Scientist: The target is a bacterial aspartyl protease family protein: MSVTIEQNAGKALVAQGKAVPPPQVGFALIDTGASNSCIDEQAAQKLGLPVIDQGFMLSATHEKVACNIYPVLITTPIMNFNVPRAMGASLAAHGLVAIVGRDVLQRCNFFYNGLTGEFTLSV

The starting binder is a nanobody: QVQLVETGGGLVQAGGSLRLSCAASGSISDIANMGWFRQAPGKEREFVATIFPRYGITYYADSVKGRFTISRDNGKNMVYLQMHSLKPEDTAIYYCAAREYGSGRFEEGYDYWGQGTQVTVSS

Predicted starting complex, target first:
Amino acid sequence: MSVTIEQNAGKALVAQGKAVPPPQVGFALIDTGASNSCIDEQAAQKLGLPVIDQGFMLSATHEKVACNIYPVLITTPIMNFNVPRAMGASLAAHGLVAIVGRDVLQRCNFFYNGLTGEFTLSV
Amino acid sequence: QVQLVETGGGLVQAGGSLRLSCAASGSISDIANMGWFRQAPGKEREFVATIFPRYGITYYADSVKGRFTISRDNGKNMVYLQMHSLKPEDTAIYYCAAREYGSGRFEEGYDYWGQGTQVTVSS
């Protein structure tokens, strides 16, 4: 799924006369196995997203890996999702800018057609 | 308030070209991106292309990649959709749409829509 990620407070920045950093373009994986959404750490830094908390995620070897928590806007061509607590991860090596987890999906209608491999998100 | 007015629609033969224009007026400083959507008879409205004008970042639906180009003039109030290699399946009403910078709501869509311009591609 092609997405951008953006500064989620862009309207407030404009009202303050501040520049809004350019959106960061890439692909998102929809992952029903993920409790929390993730964004690429370098993309988060380019957006100037504030670190609002520290969290942990489990590695493939079940080790805790520390991560920053960022508020971000994940945009599709049709609609945008504010994700107040996205986890920063190294996603660029996997060809991704984001992973969309159940924190977003639980607020959507998610339809998957296994016969065609097609899916849709709606609210 | 932002007003959007589309122009440039019409009748064209298959393989032909057409350029749509969208004039934006009003409170345009709050606009993050602008795009084109289309709706054929009996079908849902579908995404065509979008541009983040400040950065020149563009997206295209797979069905129009390589044939359509979205652009903006340096005057910043006009967005264009240059269409080449038109097919009968491109026949639709084409809508210009604009989205404000994010406000922190969970889901945000396009805030402003034009009235549409008809494109008809004959075989």

With both chains numbered sequentially, where does it sit?

Colleague: Its CDR2 covers the target's Thr4 and the stretch from Val20 to Val25. CDR3 reaches Glu6, the helix around Lys11, the segment from Pro77 to Asn82, and Arg107. All structures and binding effects here are computed, not measured. Each variant is compared with the template, the best design so far.

Scientist: What is expected of F52L with Y101N?

Colleague: Binding is likely much impaired, and no reliable pose emerges. In the template, CDR2's Phe52 rests on the target's Thr4 and Pro23, while CDR3's Tyr101 covers Gly10, Lys11, Val14 and Val20. Smaller side chains probably leave these surfaces exposed, though either substitution could be responsible.

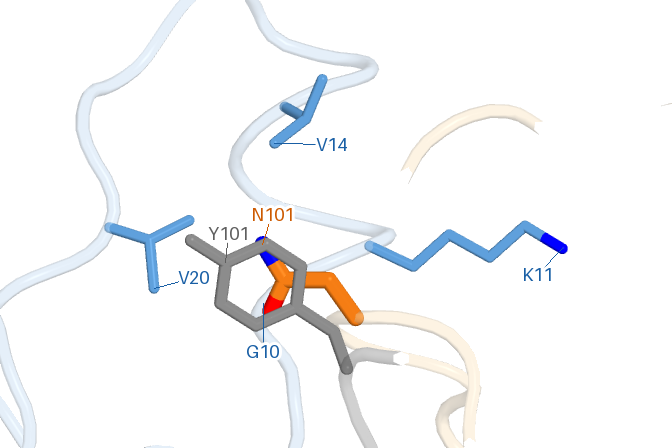
Y101N beside the target's Gly10, Lys11, Val14 and Val20, with the old side chain gray, the new one orange and target residues blue. In every panel, a dashed line is a polar contact in that particular model; the description keeps to bonds found in a majority of the models.

Scientist: Does a variant with I57D, G102S and F106Y hold on as well?

Colleague: No, it is predicted to hold far less well, and its placement is uncertain. The binder's Ile57 lies on Pro23 and Val25, a nonpolar patch that should suit aspartate poorly. Its Gly102 shares a backbone hydrogen bond with Lys11, and Phe106 contacts Phe81 and Arg107. The three effects can't be separated.

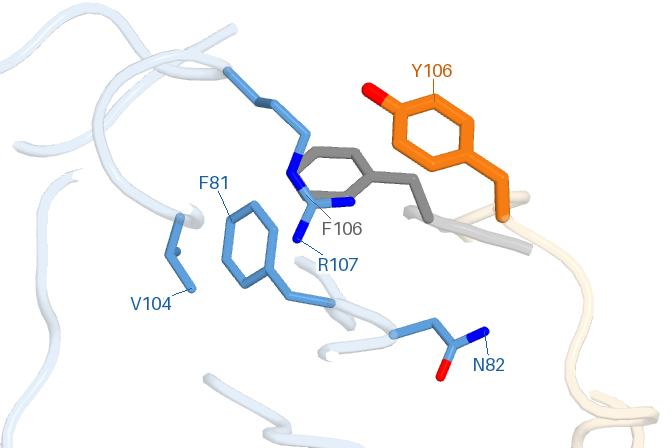
F106Y near the target's Phe81, Asn82 and Arg107.

Scientist: Do F52H, S103G and R105F together strengthen or weaken binding?

Colleague: They are predicted to weaken it greatly, leaving no dependable pose. CDR3's Ser103 and Arg105 only graze the target, so a more polar ring against Pro23 is one suspect. Glycine could also loosen the loop.

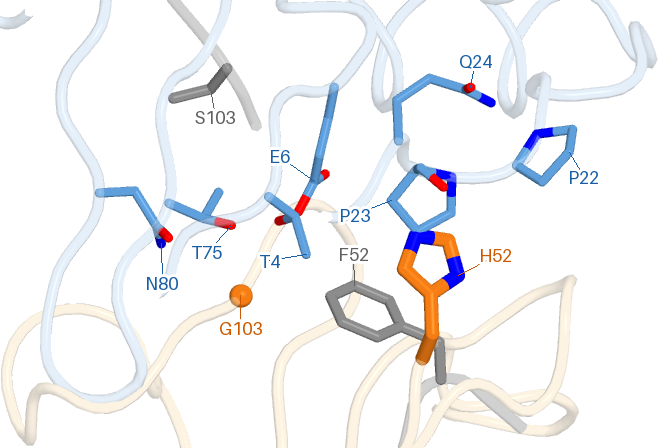
F52H and S103G with the target's Thr4, Glu6, Pro23 and Asn80.

Scientist: Does combining Y55K, Y59G and Y110L improve or spoil binding?

Colleague: It spoils predicted binding badly, with no convincing arrangement. The binder's Tyr55 hydrogen-bonds to Val20's backbone and leans on Pro22 and Pro23. Its Tyr59 covers Thr4 and Val25, and Tyr110 bonds to Pro77's backbone. Losing all three rings plausibly removes too much packing.

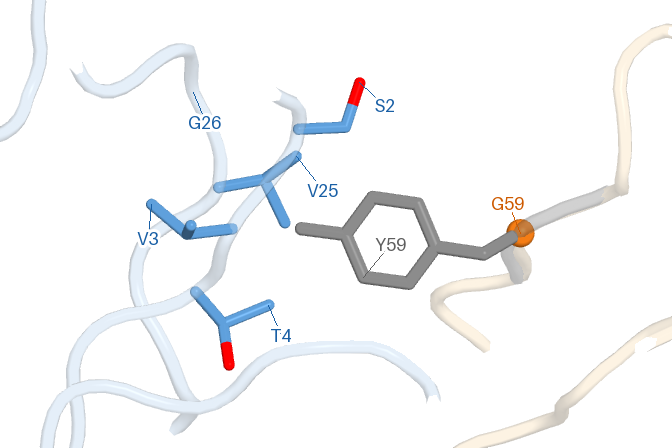
Y59G beside the target's Thr4 and Val25.

Scientist: Is R99K with Y110F an improvement?

Colleague: No, the prediction is a large step backward, without a trustworthy pose. CDR3's Arg99 forms a salt bridge with the target's Glu6, and lysine keeps the charge but has less reach. Phe110 also lacks the hydroxyl for bonding to Pro77. Either might matter.

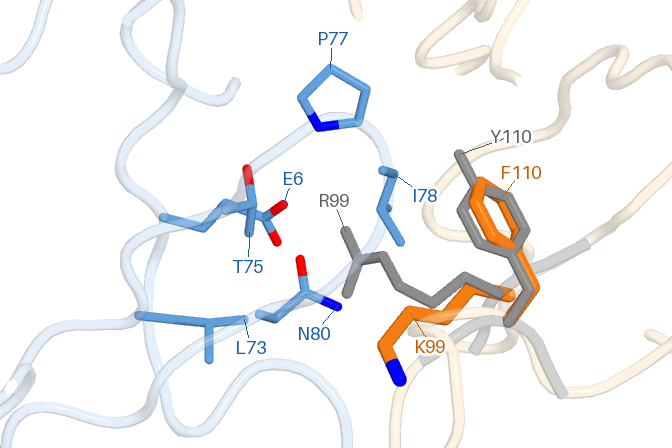
R99K and Y110F with the target's Glu6, Pro77 and Asn80.

Scientist: What is the outlook for Y59A, R99L and F106Y?

Colleague: Binding is likely far poorer, and the pose is unresolved. Leucine cannot form the salt bridge to Glu6, and alanine offers Thr4 and Val25 little surface. Both variants replacing Arg99 fare badly, though neither isolates it.

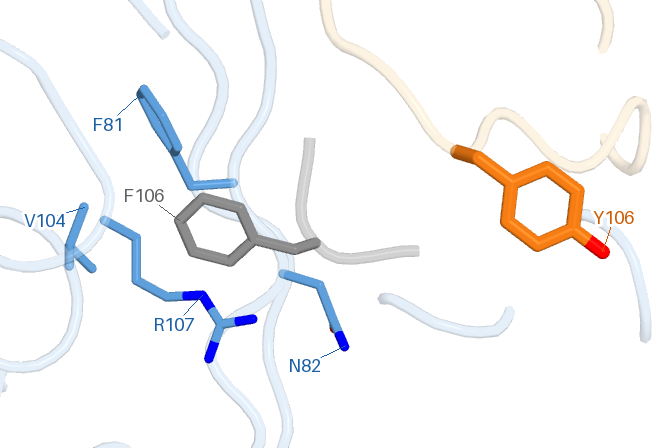
F106Y alongside the target's Phe81 and Arg107.

Scientist: Does the binder keep its grip with Y59F, E107Q and Y110F?

Colleague: Yes, and it is predicted to hold better, so this becomes the template. Its Phe59 retains Thr4 and Val25 and adds Pro77, a nonpolar setting suited to phenylalanine. Gln107 only brushes Asn80, as the glutamate did, and Phe110 gives up the Pro77 hydrogen bond. No substitution earns sole credit, but tolerance of Y110F here points toward R99K as the earlier problem.

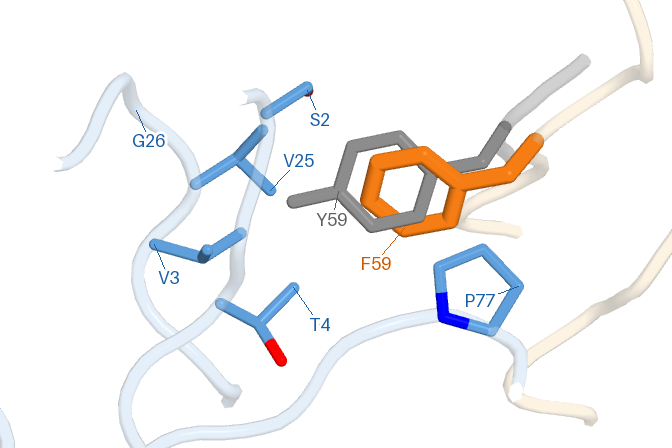
Y59F among the target's Thr4, Val25 and Pro77.

Scientist: Which way do Y55Q, F59Y and G102L move binding?

Colleague: They are predicted to weaken it sharply, and no clear pose remains. Glutamine removes the binder's ring from the prolines, and position 59 regains its hydroxyl. The template's Gly102 makes backbone bonds with Gly10 and Lys11, a close approach that leucine might disturb.

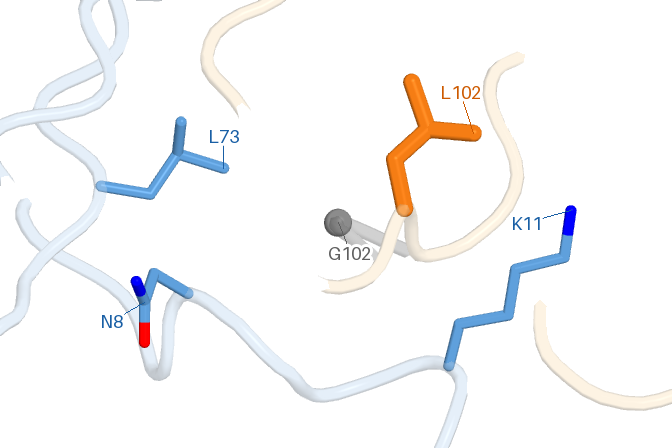
G102L near the target's Asn8, Lys11 and Leu73.

Scientist: Does G104E help or harm?

Colleague: It improves predicted binding and is carried forward. CDR3's Gly104 bonded through its backbone to the target's Asn8 and Asn82. Glutamate loses Asn8 but uses its side chain to bond to Asn82, while the binder's Gln107 gains contact with Val123. An acid may also suit the positive charge of the target's nearby Arg107.

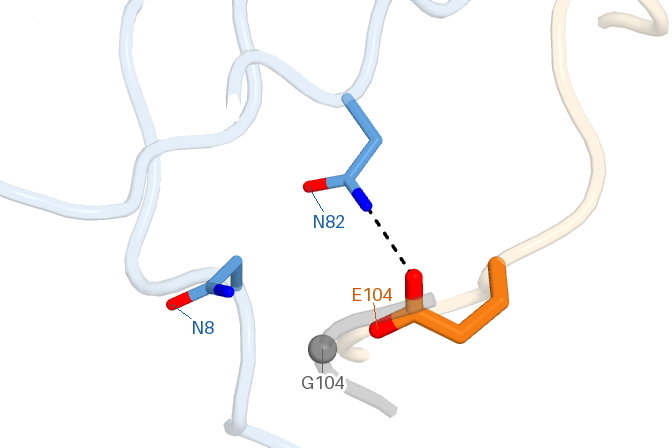
G104E with the target's Asn8 and Asn82.

Scientist: Is a variant with F52K, S103I and E104D better than that template?

Colleague: No, it is expected to be much worse, and its position is undetermined. Lysine removes the binder's ring from Thr4, Glu6 and Pro23. Isoleucine adds bulk where Ser103 skims Leu73, and aspartate may be too short to reach Asn82. Any could contribute.

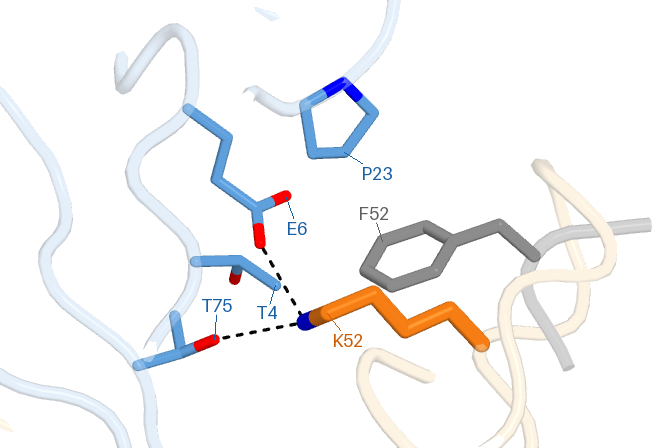
F52K beside the target's Thr4, Glu6 and Pro23.

Scientist: What is expected of F110Y?

Colleague: Binding is likely much impaired. Phe110 scarcely meets Pro77, whereas tyrosine restores the bond to its backbone. The binder's Glu104 shifts its bond to Asn82's backbone and gains a salt bridge with Arg107, while Arg99 loses a bond to Asn80. These contacts don't explain so large a drop, but this lone substitution shows that phenylalanine is preferred in this template.

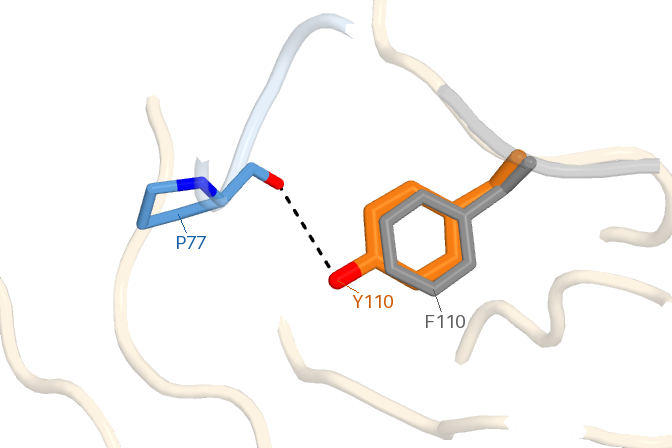
F110Y next to the target's Pro77.

Scientist: Does it hold as well with G102E, F106Y and G109M?

Colleague: No, the modelled hold is far weaker, despite new contacts. The binder's Glu102 engages Asn8 through Ala12, where glycine now makes only light contact, and Tyr106 touches Phe81 as well as Arg107. Met109 lies along Pro77, Ile78 and Met79, but glycine's backbone bond to Asn80 disappears. Framework Phe37 also loses Ile78, and Arg99 loses Asn80. Replacing the glycines may distort CDR3's fit.

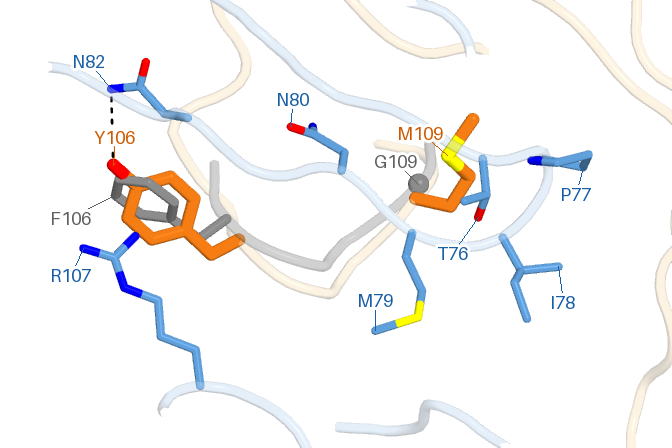
F106Y and G109M with the target's Pro77, Ile78, Met79, Asn80 and Arg107.

Scientist: Do D30Y and T50S strengthen or weaken binding?

Colleague: They are predicted to strengthen it, and both join the template. CDR1's Asp30 hardly reaches the target's Lys11 and Val14, while tyrosine settles against both. CDR2's Thr50 grazed Pro77, and serine makes no stable contact. The new ring plausibly outweighs the lost contacts of the binder's Phe47 with Ile78, Phe59 with Pro77 and Arg99 with Asn80, but its effect isn't isolated.

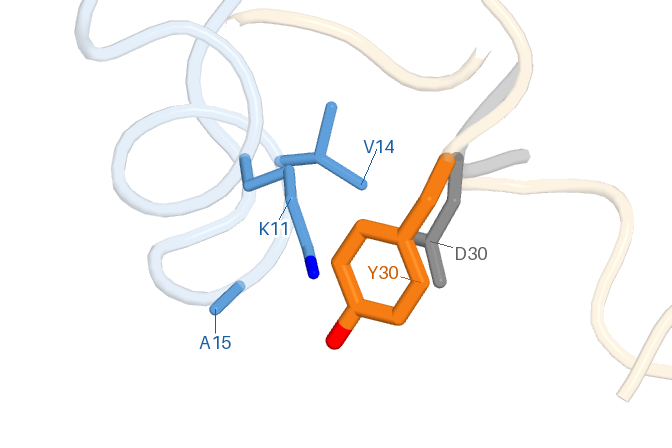
D30Y beside the target's Lys11, Val14 and Ala15.

Scientist: Does Y55L with G109D improve or spoil things?

Colleague: It severely spoils predicted binding, leaving no credible pose. Leucine cannot reproduce Tyr55's bond to Val20 or its flat face against Pro21, Pro22 and Pro23. The binder's Gly109 makes backbone bonds to Ile78 and Asn80, where aspartate might intrude. Either could account for it.

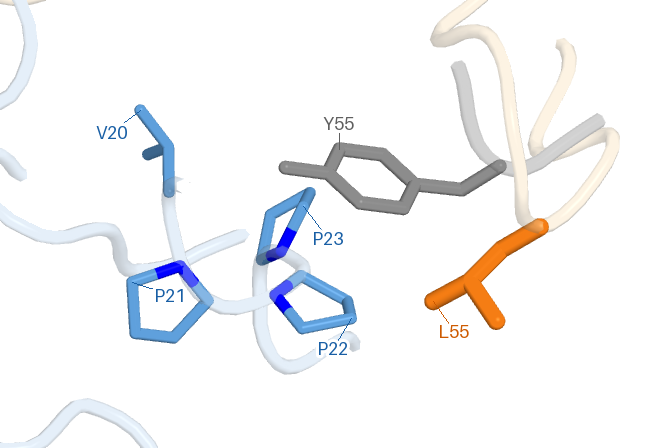
Y55L with the target's Val20, Pro21, Pro22 and Pro23.

Scientist: Is F52Y with F106Y an improvement?

Colleague: No, it is predicted to be on par, so the template stays. The binder's Tyr52 keeps Pro23 and adds hydrogen bonds to Thr4 and Glu6. Tyr106 keeps Phe81 and Val123 and trades packing on Arg107 for a hydrogen bond, while framework Phe47 regains Ile78. The new bonds may merely repay the cost of taking hydroxyls out of water. This also suggests F106Y was not the main trouble earlier.

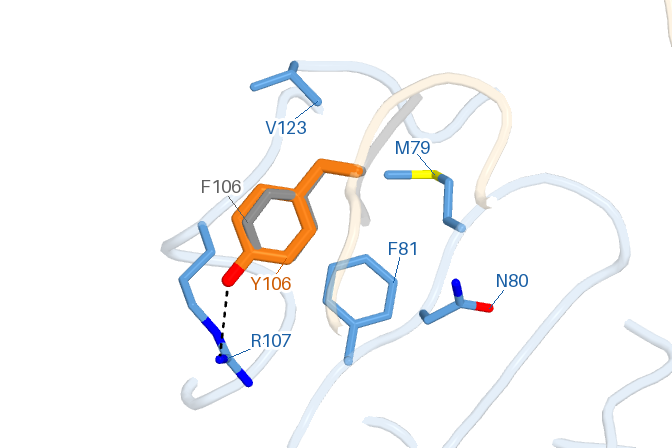
F106Y among the target's Phe81, Arg107 and Val123.

Scientist: Which design comes out best?

Colleague: The one carrying D30Y, T50S, Y59F, G104E, E107Q and Y110F. It is predicted to bind far better than the start, with a confidently modelled interface: QVQLVETGGGLVQAGGSLRLSCAASGSISYIANMGWFRQAPGKEREFVASIFPRYGITFYADSVKGRFTISRDNGKNMVYLQMHSLKPEDTAIYYCAAREYGSERFQEGFDYWGQGTQVTVSS

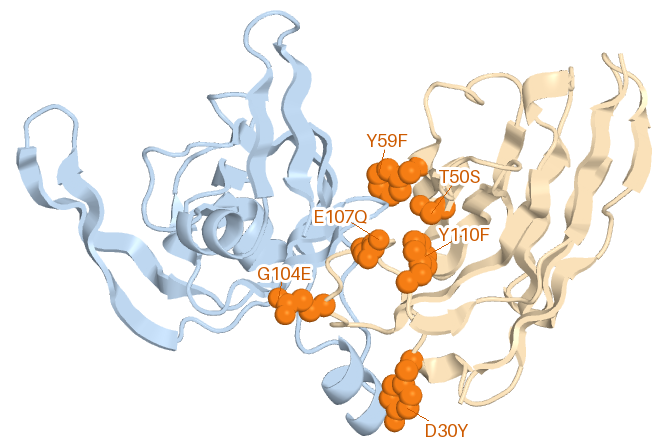
The final complex, with the target pale blue, the binder pale orange and the side chains changed from the start as orange spheres.

Scientist: What does this target want from a binder?

Colleague: The predictions favor aromatic rings at binder positions 52, 55 and 59, plus nonpolar Ile57, over the target's Thr4 and proline-rich stretch. They favor Tyr30 and Tyr101 against Lys11 and Val14, and a ring at 106 against Phe81. Charges are paired: the binder's Arg99 with Glu6, Glu100 with Lys11, and Glu104 with Arg107 in the final model. Position 110 does better with phenylalanine than tyrosine.

Though the evidence comes from combined substitutions, they argue against removing those rings, replacing Arg99, or adding side chains at Gly102 and Gly109. Extra hydrogen bonds alone do not ensure better predicted binding.